The surface that the binder covered on holo-[acyl-carrier-protein] synthase, from an unclassified gammaproteobacterium, was mostly helical, with a loop and some strand alongside. Its aromatic and aliphatic side chains lay among lysines, arginines and a few acids. The binder was an antibody Fv, numbered sequentially along each chain. All structures and outcomes here were computed by a prediction model, not measured, and real binding may differ.

Target sequence: MVIKGVGIDLVENKRIKRLYDTYGLKFASKILGTAELNEFNKSNDKIGYLSKRFASKEALSKAIGIGLYREGLSPKLIEITHNDNGKPYFKENAILKNVMKKYLVNSFSLSISDTSDYSTAVVISE

Starting binder: VH: EVQLVESGGGLVQPGGSLRLSCAASGFTFIESWMHWVRQAPGKGLEWVGAIDLKYGGTNYADSVKGRFTISADTSKNTAYLQMNSLRAEDTAVYYCARSIYLPIGFGLDYWGQGTLVTVSS VL: DIQMTQSPSSLSASVGDRVTITCRASQVIDDDLAWYQQKPGKAPKLLIYAADSLESGVPSRFSGSGSGTDFTLTISSLQPEDFATYYCQQVYNELWTFGQGTKVEIK

Predicted structure:
């Protein structure tokens, strides 16, 4: 088991709020996939939800070593879901699997933390 | 106020090289993507490529891939277009333009006034 | 590579006319479509983003509609300052493409 990369991202929640206040659901739909949008619409903390998902997807791109919007790696196509114990993980769809194969990544570990002002995520690729 | 100013255009021979600059002000530079769009005289707009100013990733149109390189110096709030192996069909006004931090779906909200590149013997 | 086809290539119209320009994508691009206005010797100006959302400061006589592959820009009552060339652009993937443009001229 060899760590291939580590990605961390820190997002200021008020920046996400300004974008969401300006663009609304059109902005959210560029960050979130279909399943995530359904959860978002039910969320009591929409800005926190968006901020954490964005930070997580940016951290993923850093852990692979490519930027978002390369190799088909757009935020809405990278979905985060939870297992039965509530732990977050990246859904390995065809797009993510192709990128993982190309960059020799076998797995990801994701951890998310936030305050009222900031959201952060760390991703370890192995 | 957002401002984008292109410079570095001029006359160059086929096979030559030229570097364009796009100086930006009035916004947080690394929170945007910078794009290059060109327009041949009397013709329509052609997207050339873009750079993610935060992470440095680039994308290029097939017509310029391998010949053009987009880069940025975040300490100078400046993006660059390095053009190599220039051809007559590269003759155009070159614009730099900005998209928001998540560019897909929202287009190019601010544009420079352009700089002319002429590729001619 | 996503091709964008505009119709018509040019049109002549009078002040007060309703003008409609169409844009067709070679594949589904959802609502990831922008419209621009360009006057001679000037840089393009964003009019519409996300197919139907009006950019700040753009007059309400401009509107956009459509999703998927077929999109329309409408000017409800043409004004003297609206004589320009209009471009659509797909912003769906990492390789953006413009339509060929539609020139709106004085009749």
């Amino acid at each position: 088991m060899v760590i291939k990369g580590v990605g961390i991202d820190l997002v200021e929640n008020k920046r996400i709020k300004r974008l969401y206040d300006t663009y609304g659901l059109k902005f959210a739909s560029k960050i979130l996939g279909t399943a995530e949008l359904n959860e978002f619409n039910k969320s009591n903390d929409k800005i926190g939800y968006l901020s954490k998902r964005f930070a997580s997807k940016e951290a993923l791109s850093k852990a692979i070593g490519i930027g978002l919007y390369r190799e088909g790696l757009s935020p809405k196509l990278i979905e985060i879901t939870h297992n039965d114990n509530g732990k977050p993980y990246f859904k390995e769809n065809a797009i993510l699997k192709n990128v993982m194969k190309k960059y020799l990544v076998n797995s990801f570990s994701l951890s998310i933390s936030d305050t009222s002002d900031y959201s952060t995520a760390v991703v370890i690729s192995e | 106020e957002v401002q984008l100013v292109e410079s570095g255009g001029g006359l160059v021979q086929p096979g030559g090289s030229l570097r364009l600059s796009c100086a930006a002000s009035g916004f947080t530079f690394i929170e945007s993507w910078m794009h290059w769009v060109r327009q041949a005289p009397g013709k329509g707009l052609e997207w050339v490529g873009a750079i993610d100013l935060k992470y440095g990733g680039t994308n290029y149109a097939d017509s310029v891939k391998g010949r053009f390189t987009i880069s940025a110096d975040t300490s100078k709030n400046t993006a660059y277009l390095q053009m190599n192996s220039l051809r007559a069909e590269d003759t155009a006004v070159y614009y730099c333009a900005r998209s928001i931090y998540l560019p897909i779906g929202f287009g190019l909200d601010y544009w420079g006034q352009g700089t002319l590149v002429t590729v001619s013997s | 590579d996503i091709q964008m086809t505009q119709s018509p290539s040019s049109l002549s119209a009078s002040v007060g006319d309703r003008v409609t320009i169409t844009c067709r994508a070679s594949q589904v691009i959802d609502d990831d479509l922008a419209w621009y206005q360009q006057k001679p010797g000037k840089a393009p100006k964003l009019l519409i983003y996300a197919a139907d959302s009006l950019e700040s400061g753009v007059p309400s006589r401009f509107s956009g509609s459509g999703s998927g592959t077929d999109f329309t820009l409408t000017i409800s009552s043409l004004q003297p300052e609206d004589f320009a060339t209009y471009y659509c652009q797909q912003v769906y993937n990492e390789l953006w493409t413009f339509g060929q443009g539609t020139k709106v001229e004085i009749k």

Binder residues are marked heavy or light, and unmarked residues belong to the target. At the start, heavy CDR-H3 lay across L19, Y23, F27, I31, F54 and Y69, while light-chain aspartates paired with K26, K30 and K76. Each mutant was built on and compared with the reference, the best design up to that point.

With Y to V at heavy position 55, the complex was predicted to be about as tight as the reference. This CDR-H2 tyrosine had hydrogen-bonded to D9 and rested against E58 and K62, whereas valine only grazed K62. Those contacts apparently contributed little on balance. The tyrosine stayed.

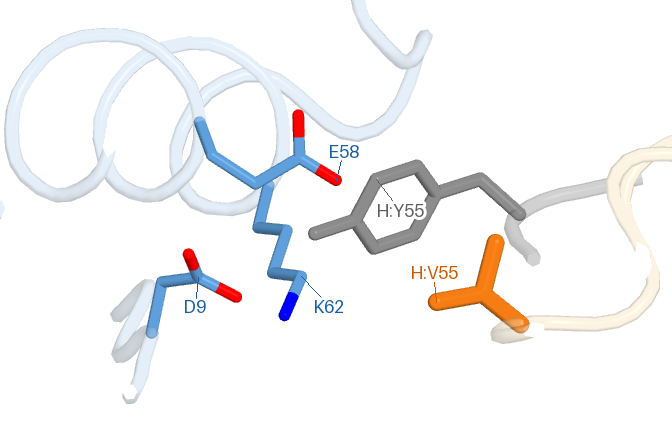
Y to V at heavy position 55, with the old side chain in gray, the new one in orange and target D9, E58 and K62 in blue. In every panel, a dashed line is a polar contact in that particular model; the text counts only contacts that most of the models share.

Following E to H at light position 94, predicted affinity was maintained. The CDR-L3 glutamate had only brushed Y69 and G72. Histidine leaned on Y69 and hydrogen-bonded to the L68 backbone, but the closer contact brought no evident gain and was not kept.

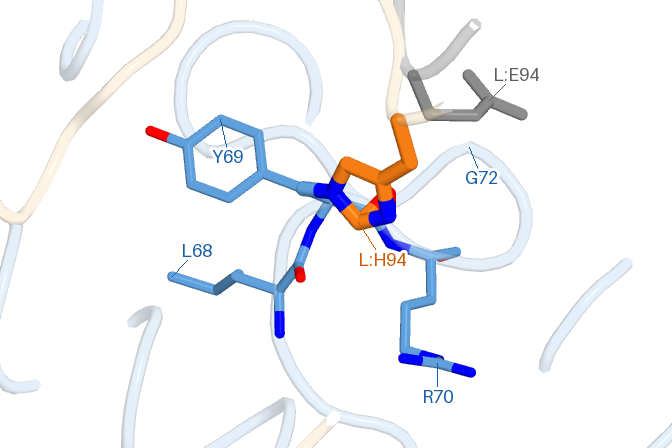
E to H at light position 94, with target L68, Y69, R70 and G72.

K to E at heavy position 54, S to T at light position 53 and V to D at light position 91: a better binder, by prediction. In CDR-H2, a lysine that had scarcely reached D9 gave way to a glutamate salt-bridged to R15. Light T53 settled against K26, which serine had hardly touched, and light position 91 made no lasting contact either way. Heavy Y101 also switched its hydrogen bond from E58 to R15 and met L19. The new charge pair was a plausible source of the gain, though no replacement was tested alone. All three entered the reference.

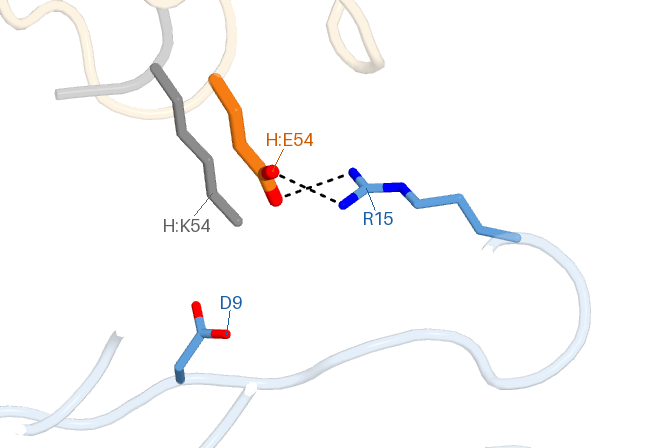
K to E at heavy position 54, with target D9 and R15.

Our model suggested that E to S at heavy position 54, N to K at heavy position 59 and D to H at light position 52 together greatly hindered recognition of the target. Heavy S54 could not keep the salt bridge to R15, and heavy E31 lost its own bridge to that arginine. Heavy K59 gave up the asparagine's hydrogen bond to R70, and light H52 lost the aspartate's pairing with K26. Removing acids and adding a base probably suited these positive residues poorly. The mutant was dropped.

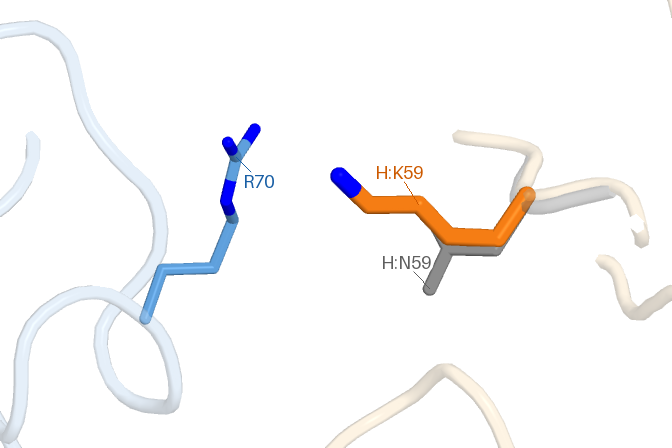
N to K at heavy position 59, with target R70 and the old binder overlaid on the new pose.

The mutant with I to L at heavy position 104 and D to R at light position 31 seemed, in the model, to bind far less strongly than the reference. Heavy L104 lay against Y69 as isoleucine had, and added a backbone hydrogen bond to K30. Light R31, in CDR-L1, lost the aspartate's salt bridge to K30 and found no stable partner. The bridges from light D30 to K76 and light D52 to K26 also went, as did the heavy Y101 hydrogen bond to R15. An arginine facing lysines may have unsettled the whole acidic patch. The pair was not kept.

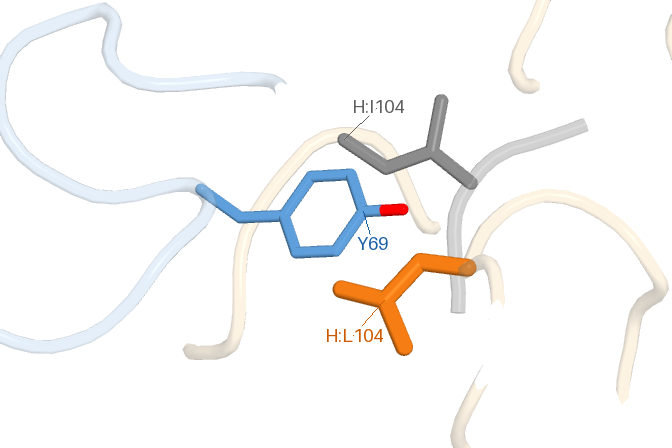
I to L at heavy position 104, with target Y69.

With I to S at heavy position 30 and Y to K at heavy position 101, the complex was predicted to be tighter than the reference. Heavy position 30, in CDR-H1, gave up only a glancing contact with R15. In CDR-H3, lysine traded the tyrosine's contacts with R15, L19 and F54 for a salt bridge to E58. Heavy L102 shifted from F27 toward E58 and Y69, heavy P103 moved from Y69 to F27, and heavy D52 no longer sat close to the like charge of E58. Giving that acid a positive partner likely helped, although the serine's share was not separated. Both replacements were carried forward.

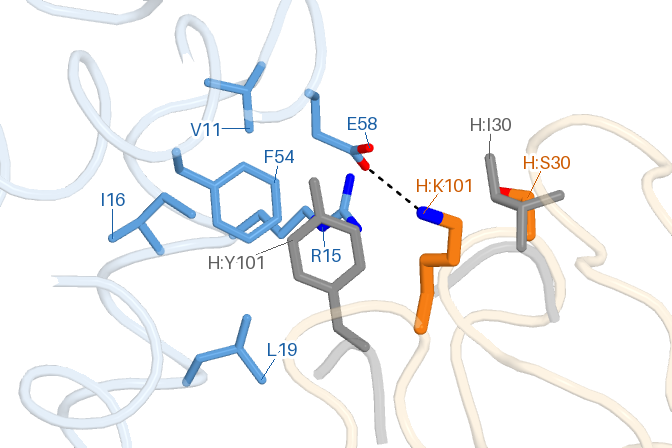
Y to K at heavy position 101 and I to S at heavy position 30, with target V11, R15, I16, L19, F54 and E58.

Predicted affinity fell sharply against the new reference after L to R at heavy position 102. Leucine had nestled among I31, F54, E58 and Y69. Arginine kept touching F54 but reached toward D9, forming a salt bridge at the price of lying against the like-charged R15. Heavy K101 lost its bridge to E58. Even a further new bridge, from light D32 to K76, did not compensate, which suggested that this largely hydrophobic site needed a nonpolar occupant. Leucine was retained.

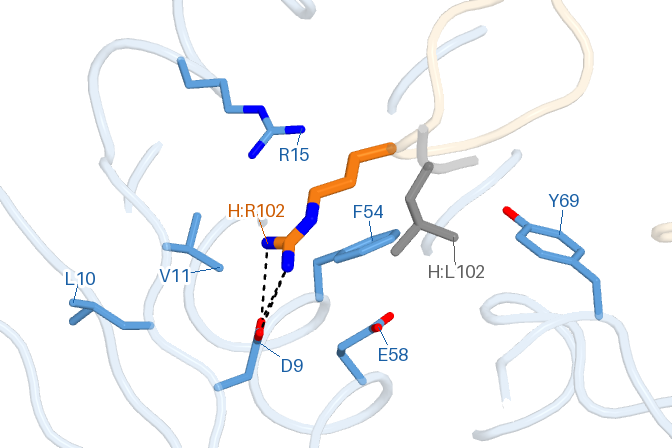
L to R at heavy position 102, with target D9, L10, V11, R15, F54, E58 and Y69.

E to S at heavy position 31, E to R at heavy position 54 and K to Y at heavy position 101: a much worse binder, as modelled. Heavy S31 still touched R15 but lacked the glutamate's salt bridge to R18. Heavy R54 bonded to D9 and the L10 backbone, yet put a positive charge beside R15, its predecessor's partner. Heavy Y101 lay on F54 with no bridge to E58, and heavy P103 slipped off F27 and K30. Both former glutamates had sat near target acids, but relieving that repulsion apparently did not repay the lost pairings. None of these replacements was kept.

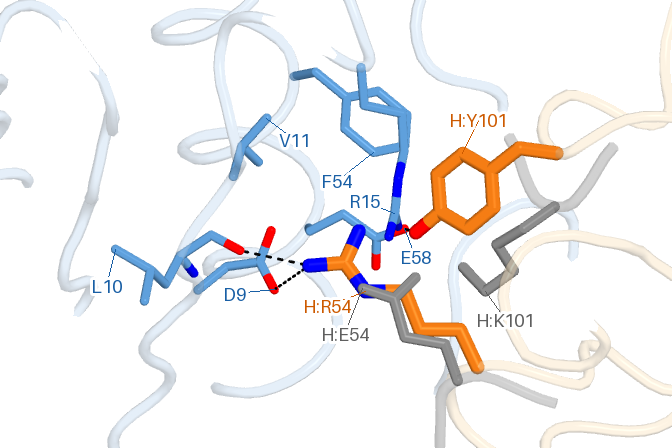
E to R at heavy position 54 and K to Y at heavy position 101, with target D9, L10, V11, R15, F54 and E58.

The model suggested that P to F at heavy position 103, with N to M at light position 93, severely hindered recognition. Proline had fitted against F27, K30 and I31, whereas phenylalanine lay on Y23. Light M93 exchanged a faint contact with Y69 for packing on G72 and S74. Heavy L102 left E58 and Y69, and heavy I104 lost its backbone hydrogen bond to Y69. The compact, rigid proline may have held CDR-H3 in shape, though the methionine could also have contributed. The reference stood.

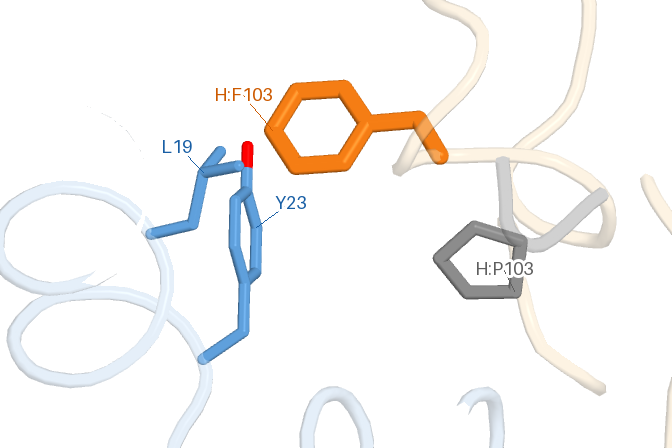
P to F at heavy position 103, with target L19 and Y23 and the old binder overlaid on the new pose.

It appeared from the prediction that G to W at heavy position 105 bound far less strongly than the reference. Glycine had hardly touched K30, while tryptophan made a backbone hydrogen bond to it and packed on Y69. The neighbors rearranged: heavy P103 reached F54 and the loop at Y69, heavy I104 met F27, and heavy L102 lost Y69. Glycine's small size or backbone freedom probably mattered more than the added contacts, and it was retained.

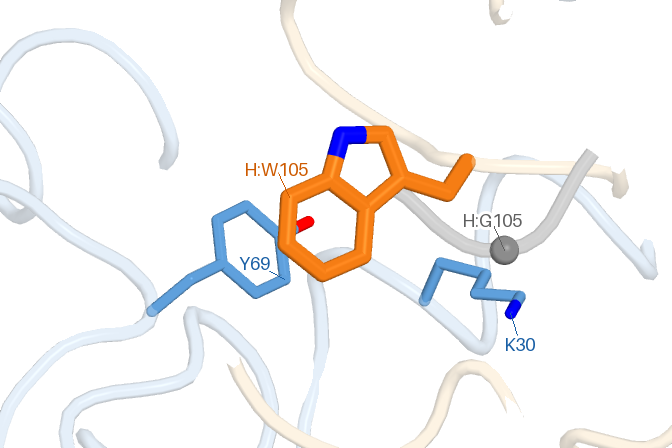
G to W at heavy position 105, with target K30 and Y69.

With I to A at heavy position 104, G to D at heavy position 105 and E to D at light position 94, the modelled complex was far weaker than the reference. Heavy A104 still touched Y69 but lost the backbone hydrogen bond, and the shorter light D94 only skimmed Y69, R70 and E71 where glutamate had rested on Y69. Heavy D105 gained a salt bridge to K30, but heavy L102 left E58 and heavy P103 left I31. A looser CDR-H3 fit may have outweighed the new charge pair. The mutant was set aside.

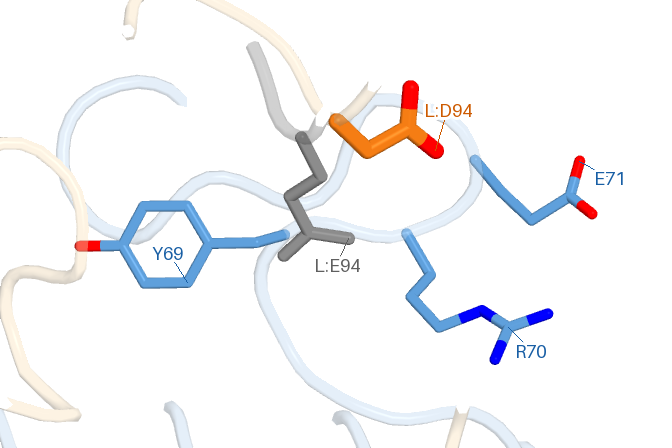
E to D at light position 94, with target Y69, R70 and E71 and the old binder overlaid on the new pose.

Computed affinity dropped steeply following G to K at heavy position 105. Like tryptophan, lysine made a backbone hydrogen bond to K30, lay on Y69 and was accompanied by heavy P103 shifting to F54. Heavy L102 lost E58, and heavy I104 lost its hydrogen bond to Y69. Aromatic, acidic and basic residues had now all featured in large losses here, pointing to a need for glycine itself, which stayed.

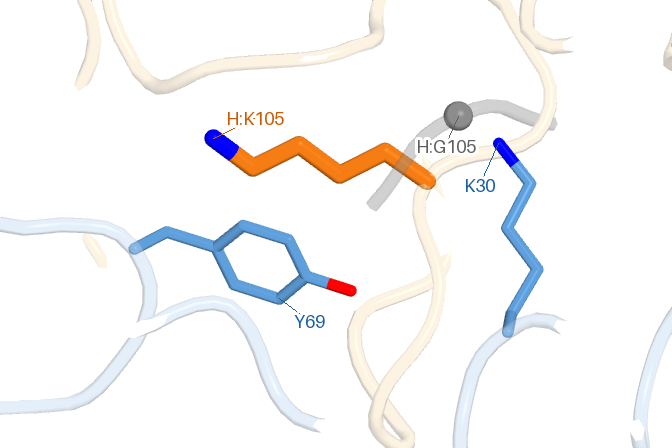
G to K at heavy position 105, with target K30 and Y69.

I to L at heavy position 104, alone: a better predicted binder. Both residues packed on Y69 and made a backbone hydrogen bond to it, so the contacts did not explain the gain. The result cast suspicion on light R31 for the earlier loss involving this leucine, although the background had since changed. This mutant became the reference.

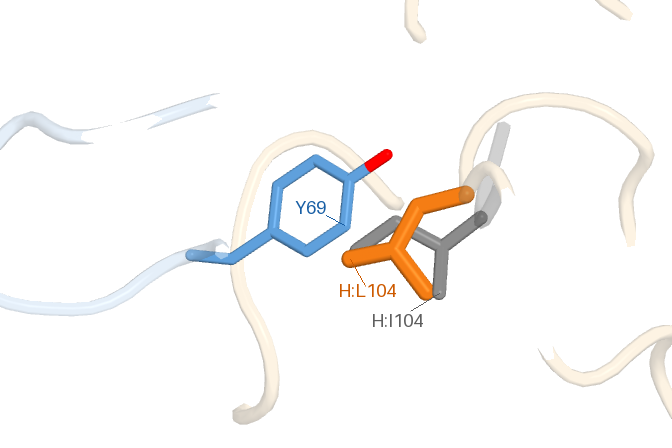
I to L at heavy position 104, with target Y69.

Our model indicated that E to N at light position 94 left recognition about the same. Glutamate by now packed on Y69 and formed a salt bridge with R70, and asparagine exchanged these for a hydrogen bond to the L68 backbone. As with histidine, one set of contacts seemed to substitute for another. Glutamate remained.

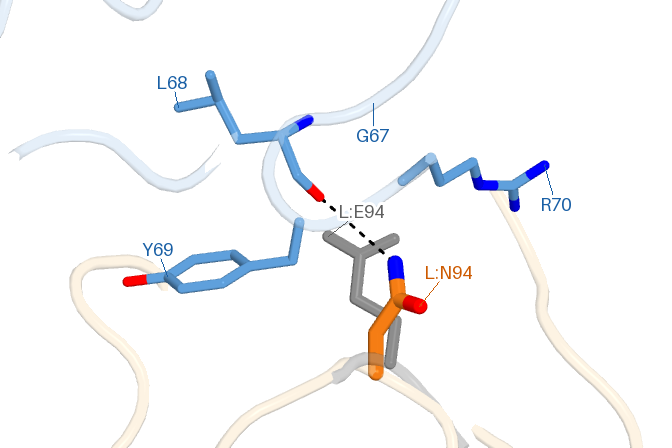
E to N at light position 94, with target G67, L68, Y69 and R70.

The best design overall carried heavy S30, E54, K101 and L104 with light T53 and D91. It was predicted to bind far better than the starting binder, with a confidently modelled interface.

Final binder: VH: EVQLVESGGGLVQPGGSLRLSCAASGFTFSESWMHWVRQAPGKGLEWVGAIDLEYGGTNYADSVKGRFTISADTSKNTAYLQMNSLRAEDTAVYYCARSIKLPLGFGLDYWGQGTLVTVSS VL: DIQMTQSPSSLSASVGDRVTITCRASQVIDDDLAWYQQKPGKAPKLLIYAADTLESGVPSRFSGSGSGTDFTLTISSLQPEDFATYYCQQDYNELWTFGQGTKVEIK

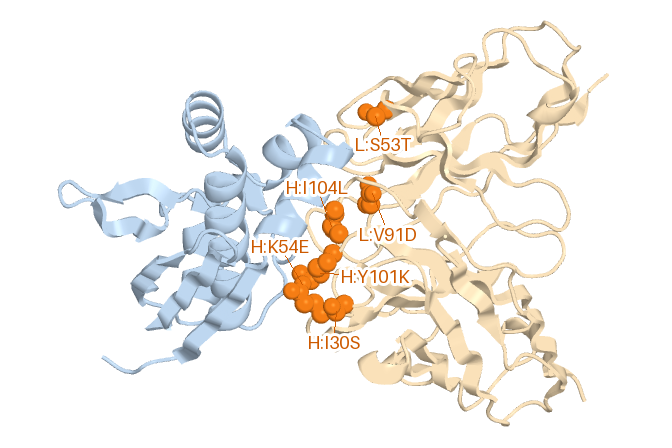
The final complex, with the target in pale blue, the binder in pale orange and side chains that differ from the start as orange spheres.

The predictions favored a nonpolar CDR-H3 core surrounded by matched charges. In that core, heavy I100 and F106 covered the face around Y23, heavy L102 lay among I31, F54, L68 and Y69, and heavy P103 fitted against F27, K30 and I31. Leucine was preferred at heavy position 104, on Y69, and glycine at heavy position 105. Around the core, the better designs had acids at heavy positions 31 and 54 for R18 and R15, a lysine at heavy position 101 for E58, and aspartates at light positions 30, 31, 32 and 52 for K26, K30 and K76, though these charges were tested only in combinations or not at all. Heavy position 55 tolerated valine, and light position 94 histidine or asparagine. The predictions argued against bases facing R15 or the lysine cluster, arginine at heavy position 102, and bulk at heavy position 105 or probably 103, even where these added contacts.